User: The target is a RidA family protein.

Target sequence: MSDQGKSIREYLPGNERQTQRSYSPAVITTGGRTIYLAGFGGATDETGRSLAGDFDGQVRTAFNNIRKTLERAGATLENVVTMTVFVTDIKNGNRFVEIRKEFFPGGRYPGSALIGIKELARPEMMVEIQAIAVAD

Starting minibinder: GPLYRFKAPNAKDSEGNIYEAFVEVYPFKGRRAVALISVYLKEGAKYVFTKFQTVKLKKSDSVDEMKEKIKKALEELGLTGFEVQLQ

Modelled complex:
Amino acid sequence: MSDQGKSIREYLPGNERQTQRSYSPAVITTGGRTIYLAGFGGATDETGRSLAGDFDGQVRTAFNNIRKTLERAGATLENVVTMTVFVTDIKNGNRFVEIRKEFFPGGRYPGSALIGIKELARPEMMVEIQAIAVAD
Amino acid sequence: GPLYRFKAPNAKDSEGNIYEAFVEVYPFKGRRAVALISVYLKEGAKYVFTKFQTVKLKKSDSVDEMKEKIKKALEELGLTGFEVQLQ
């Protein structure tokens, strides 16, 4: 067999609620490299501008940070198999779910937990995403 | 960090919207490098991330060759009227 450079990724079909909330109940992989990502927020964009109070901007920035890190590892967002999402105000949860669809446009969604917490490491942070990816 | 950073300020689309692109170049496997392009739309006083693009580069590309490849990628996104500036 090739030395595990190749990967296969299978998405268990989500029910209507899971699909509407942009996640799969499970993603199954065989082979490949497992990439364990750090948690990424978006309170400051890559140009140094503050996104305090801008939940949507922080989510998009967090996903872009994940994508940039994956590209450095030879992967793309399509390789994300699961994520844990921490938000400081659970009322933003529905908005997170809608924005996530923009980053998985084929509807092949990762596994997910979306969790409301009291605080993140810095007070202006409204969201943090920690993901695992599997790529060739 | 990255091998290079570039910026393309004041890029415009056909509707006159103003964008800023930010580019980081990293080494990749073998002789390759990758440019990671993030594009921000100016909305009043703030910039909103709108698009991401990758560009395949060679580690042996000169800065001018990298600028040209980055310029082409931004033009394919419909952006004109900018210069790619090494940071």

All structures, and all verdicts on binding, are computed rather than measured.

In the first step, what happens when the binder takes S to G at position 38 and F to D at position 49?

Advisor: The pair is expected to hurt badly. In the starting design, which remains the parent, S38 hydrogen-bonds to target E46 and N64, and F49 rests against target N64 and F103. The variant cannot be placed reliably, and neither mutation can be blamed separately.

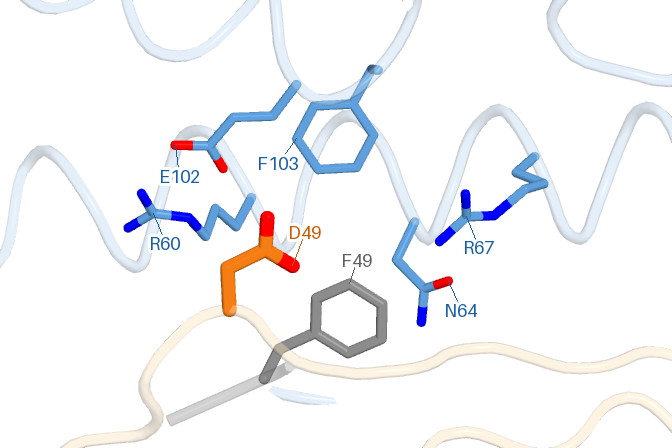
F to D at position 49 on the parent's pose, with the old side chain gray, the new one orange, and target R60, N64, R67, E102 and F103 blue. Throughout, dashed lines are the polar contacts of just the one model drawn; a bond that most other predictions lack is treated as absent in the text.

User: What about K to Y at position 46?

Advisor: This is predicted to weaken binding greatly. Binder K46 forms a salt bridge with target D54, which neutral tyrosine cannot keep. That may be the cause, though the variant's own contacts are uncertain.

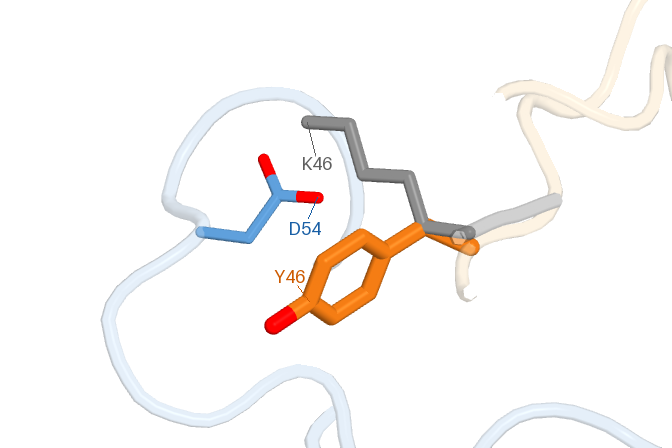
K to Y at position 46 on the parent's pose, with target D54.

User: And F to L at position 49?

Advisor: It is expected to help, and becomes the parent. Leucine keeps the contact with target N64 and trades target F103 for R60, while binder F52 now reaches F103. The smaller hydrophobic side chain may let its strand settle better against the target's helices.

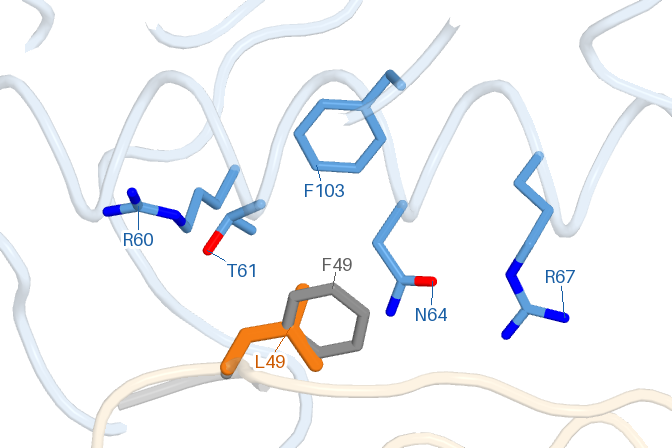
F to L at position 49, with target R60, T61, N64, R67 and F103.

User: How do F to D at position 28 and L to K at position 36 fare together?

Advisor: The variant is expected to be a much weaker binder. In the parent, F28 lies against target G74, and L36 against target K68, E71 and R72. No dependable pose emerges afterward. Charges probably suit these packing sites poorly, but their separate effects are unknown.

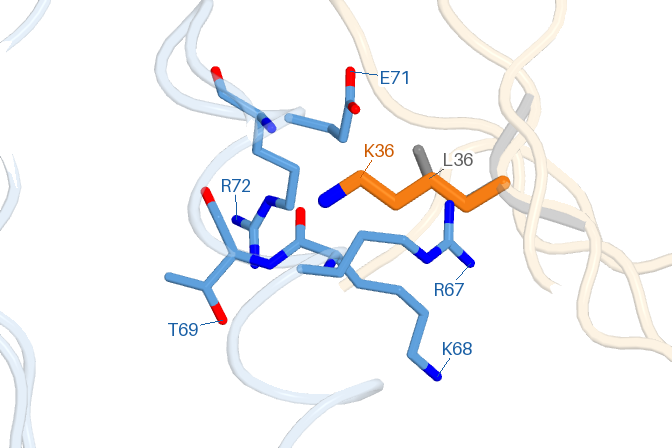
L to K at position 36 on the parent's pose, with target R67, K68, E71 and R72.

User: What does Y to W at position 26 do?

Advisor: Predicted binding is about the same, so the parent stays. Either ring lies against target R72, as aromatics often do with arginine. Binder K29 is no longer near the like charge of target R33, with no evident benefit.

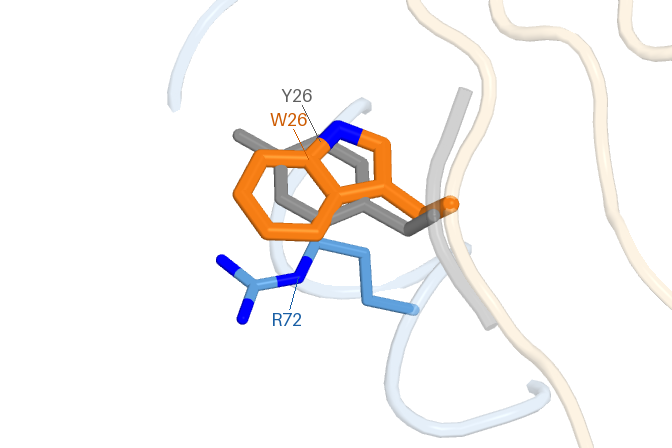
Y to W at position 26, with target R72.

User: And Y to N at position 40?

Advisor: That is expected to hurt severely. Binder Y40 both hydrogen-bonds to target E46 and packs against it. Asparagine is probably too short to do the same, and the variant has no trustworthy placement.

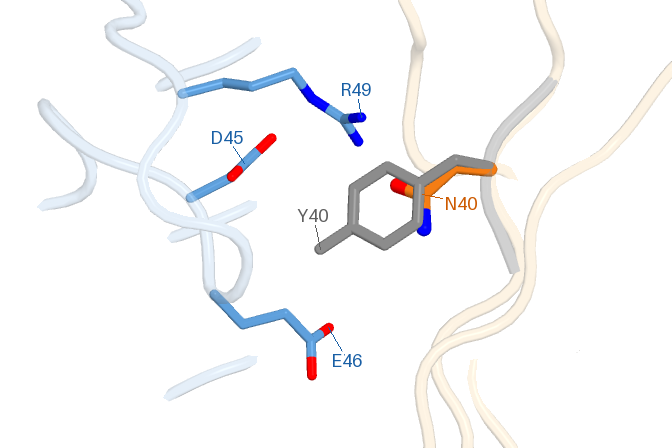
Y to N at position 40 on the parent's pose, with target D45, E46 and R49.

User: What about V to L at position 34?

Advisor: It is expected to make little difference and is not kept. Binder V34 has no steady target contact, and the longer leucine only grazes target E71.

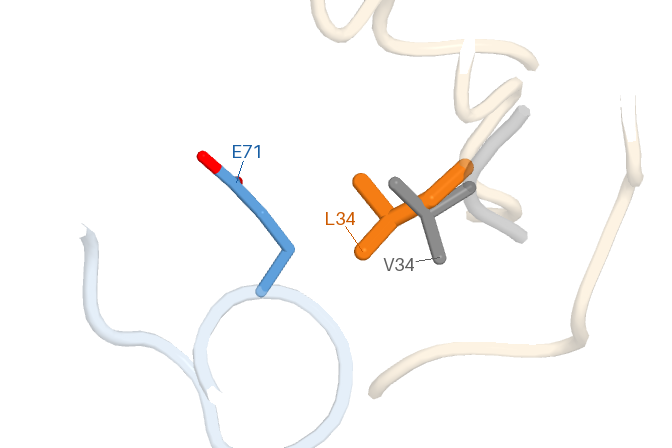
V to L at position 34, with target E71.

User: What if a step combines Y to W at position 26 with V to L at position 34?

Advisor: Together they are predicted to strengthen binding, and both enter the parent. Binder W26 stays against target R72, while L34 brushes target E71 and R72. Binder Y40 and Y47 gain contact with target T47, although the salt bridges from binder E20 to target R49 and binder K46 to target D54 disappear. Since each mutation alone looks neutral, the two larger side chains may jointly shift how the sheet sits.

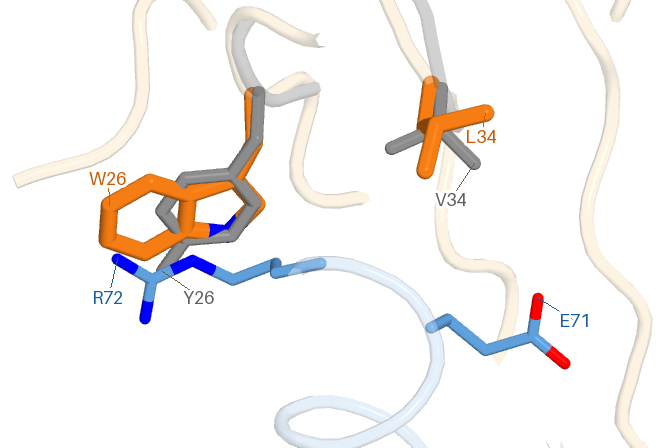
Y to W at position 26 and V to L at position 34, with target E71 and R72.

User: Then what of W to I at position 26?

Advisor: A much weaker binder is expected. The ring against target R72 is gone, and no reliable pose remains. Tyrosine and tryptophan both serve here, which suggests that the arginine favors a flat aromatic face over a branched aliphatic group.

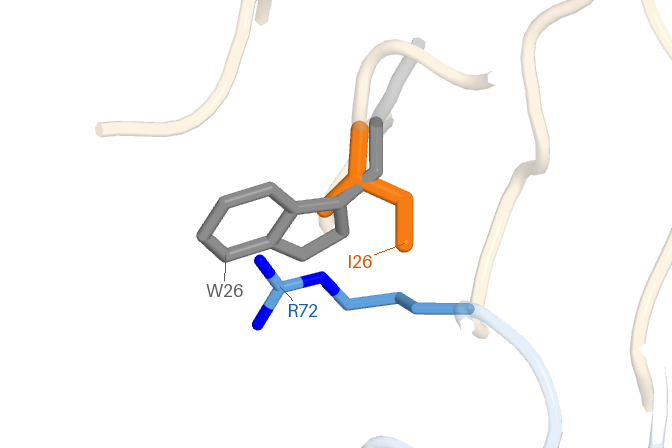
W to I at position 26 on the parent's pose, with target R72.

User: How about F to W at position 52?

Advisor: This mutation is predicted to strengthen binding and is carried forward. Both rings contact target R67 and F103, so a change of partners does not explain the gain. The broader indole may cover them more fully.

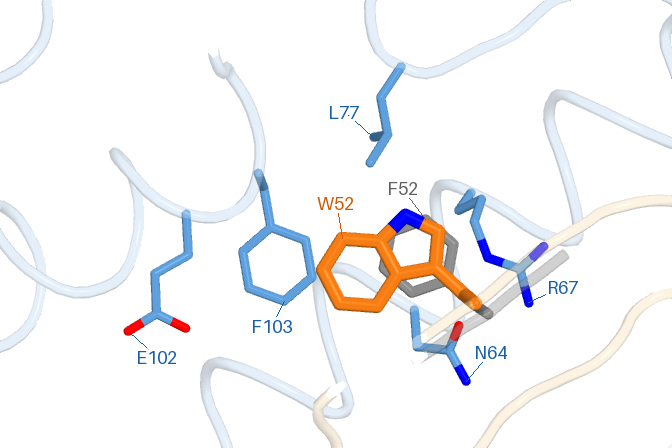
F to W at position 52, with target N64, R67, L77, E102 and F103.

User: And Y to W at position 47?

Advisor: Binding is expected to stay roughly level, so the parent keeps tyrosine. Binder Y47 only skims target R49, whereas tryptophan packs against it. Closer contact with this loop apparently adds little.

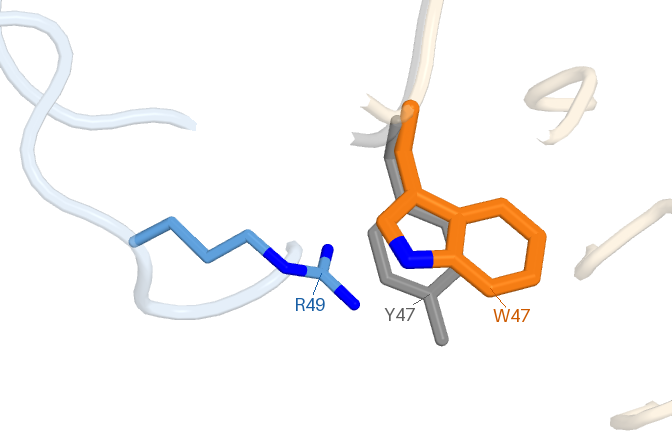
Y to W at position 47, with target R49.

User: What comes of I to E at position 37?

Advisor: It is predicted to weaken binding sharply, leaving the pose uncertain. Binder I37 hydrogen-bonds to target R67 through its backbone, which glutamate could also do, so that contact does not explain the loss. A charge here might disturb the binder's own fold.

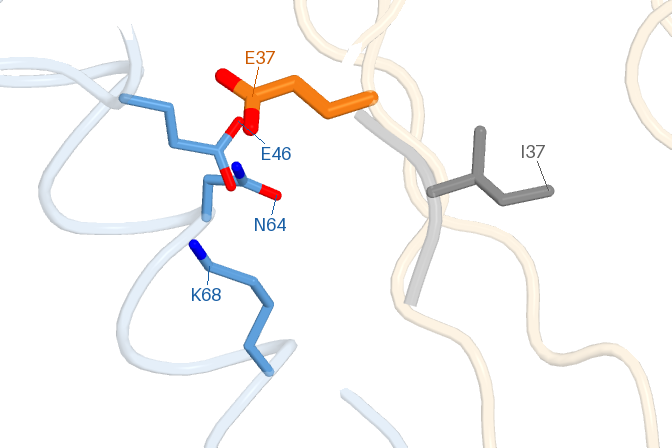
I to E at position 37 on the parent's pose, with target E46, N64 and K68.

User: How does Y to N at position 40 fare in the current parent?

Advisor: Again it is expected to hurt greatly. This time the variant can be placed, and N40 hardly reaches target E46, losing the tyrosine's hydrogen bond and close packing. That supports the idea that polarity without reach is not enough.

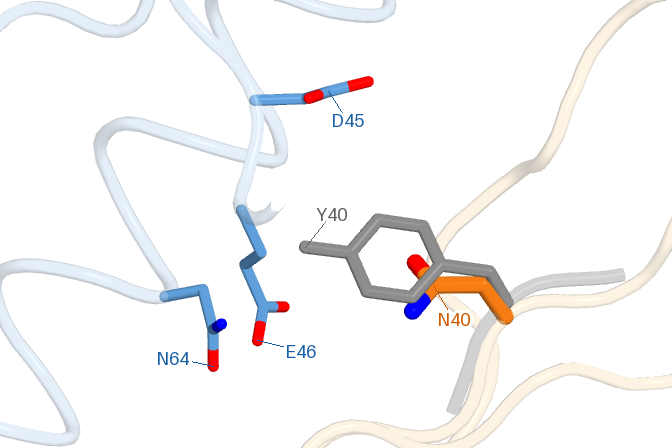
Y to N at position 40, with target D45, E46 and N64.

User: What about L to E at position 34?

Advisor: This variant is expected to be a far weaker binder. In the current parent, L34 sits against target E71, and with glutamate no clear pose is found. Valine and leucine are both tolerated, so repulsion between the two acids is a plausible cause.

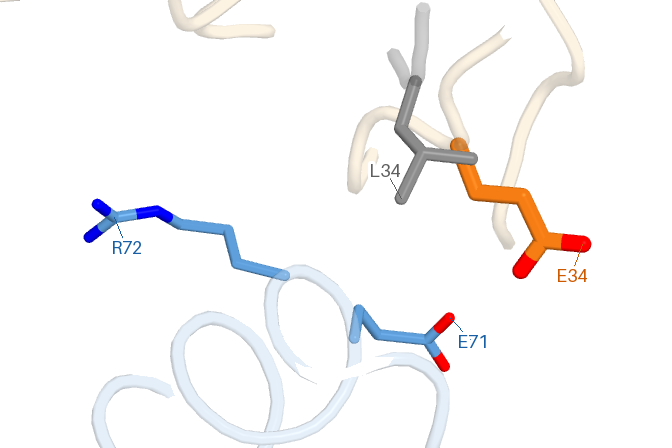
L to E at position 34 on the parent's pose, with target E71 and R72.

User: And E to A at position 24?

Advisor: The mutation is predicted to weaken binding by a wide margin. Binder E24 lies near the like-charged target E46 but forms a salt bridge with target K68. Alanine removes both interactions and leaves the placement unresolved, suggesting that the bridge outweighs the repulsion.

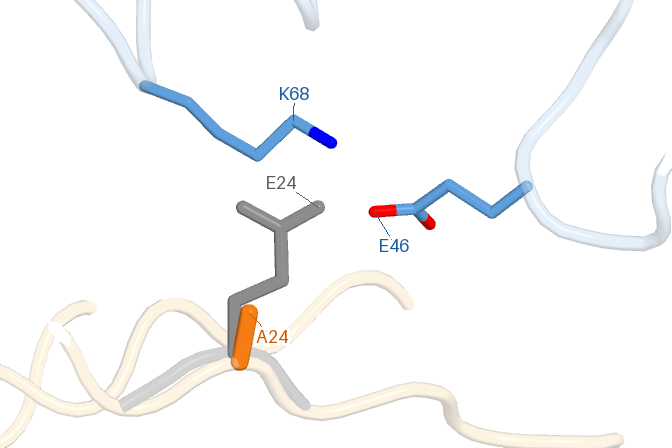
E to A at position 24 on the parent's pose, with target E46 and K68.

User: What does F to N at position 22 do?

Advisor: No real change in binding is predicted, and the parent stands. Asparagine touches target E46 and T47, as phenylalanine does. Binder E20 regains its salt bridge with target R49, binder Y47 packs against that arginine, and binder L49 meets target F103, perhaps offsetting the lost ring.

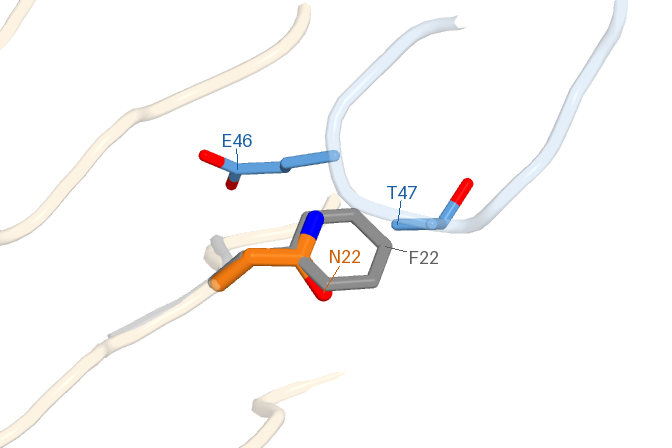
F to N at position 22, with target E46 and T47.

User: And F to Y at position 22?

Advisor: It is expected neither to help nor to hurt, so F22 stays. Tyrosine keeps the contacts with target E46 and T47, while binder Y47 gains packing with target R49 and binder L49 with target F103. The position seems tolerant of differences in size and polarity.

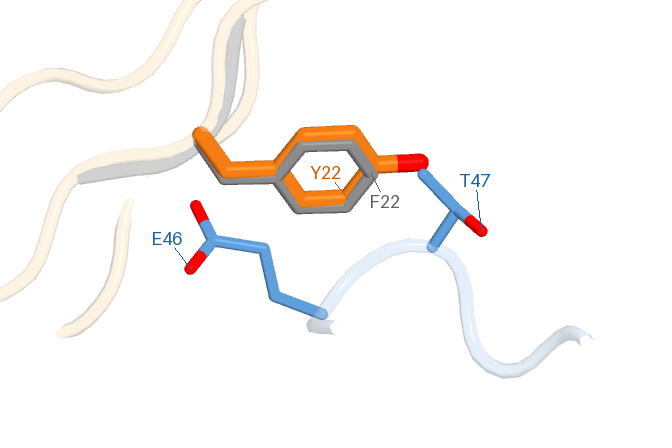
F to Y at position 22, with target E46 and T47.

User: Which design is best overall?

Advisor: It is the one carrying F to L at position 49, Y to W at position 26, V to L at position 34 and F to W at position 52. It is expected to be a much stronger binder than the start, and its interface is modelled with confidence.

Final sequence: GPLYRFKAPNAKDSEGNIYEAFVEVWPFKGRRALALISVYLKEGAKYVLTKWQTVKLKKSDSVDEMKEKIKKALEELGLTGFEVQLQ

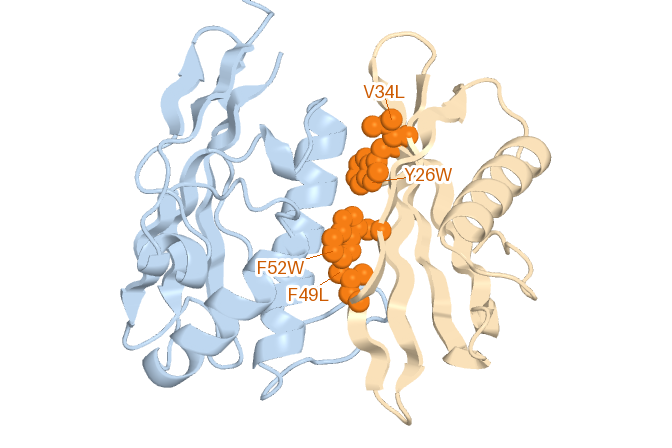
The whole final complex, with the target pale blue, the binder pale orange and the side chains that differ from the start as orange spheres.

User: What does this target want from a binder?

Advisor: The predictions favor a sheet that lays aromatic and aliphatic side chains across the target's largely charged helical surface. They prefer an aromatic at binder position 26 against target R72, with tryptophan helping when paired with leucine at 34 beside target E71. They also prefer tryptophan at binder position 52 against target R67 and F103, and leucine at 49 against target R60 and N64.

Among polar contacts, they favor keeping binder Y40 on target E46 and binder E24 opposite target K68. In the final model, binder S38 and T54 add hydrogen bonds and binder F28 and L36 add packing, though no step isolates their roles. Binder positions 22 and 47 tolerate the substitutions tried.

On the binder, the predictions argue against acids at 34 or 37, losing the ring at 26, shortening 24 or 40, and, at least in the starting design, tyrosine at 46. They also disfavor glycine at 38 combined with aspartate at 49, and aspartate at 28 combined with lysine at 36.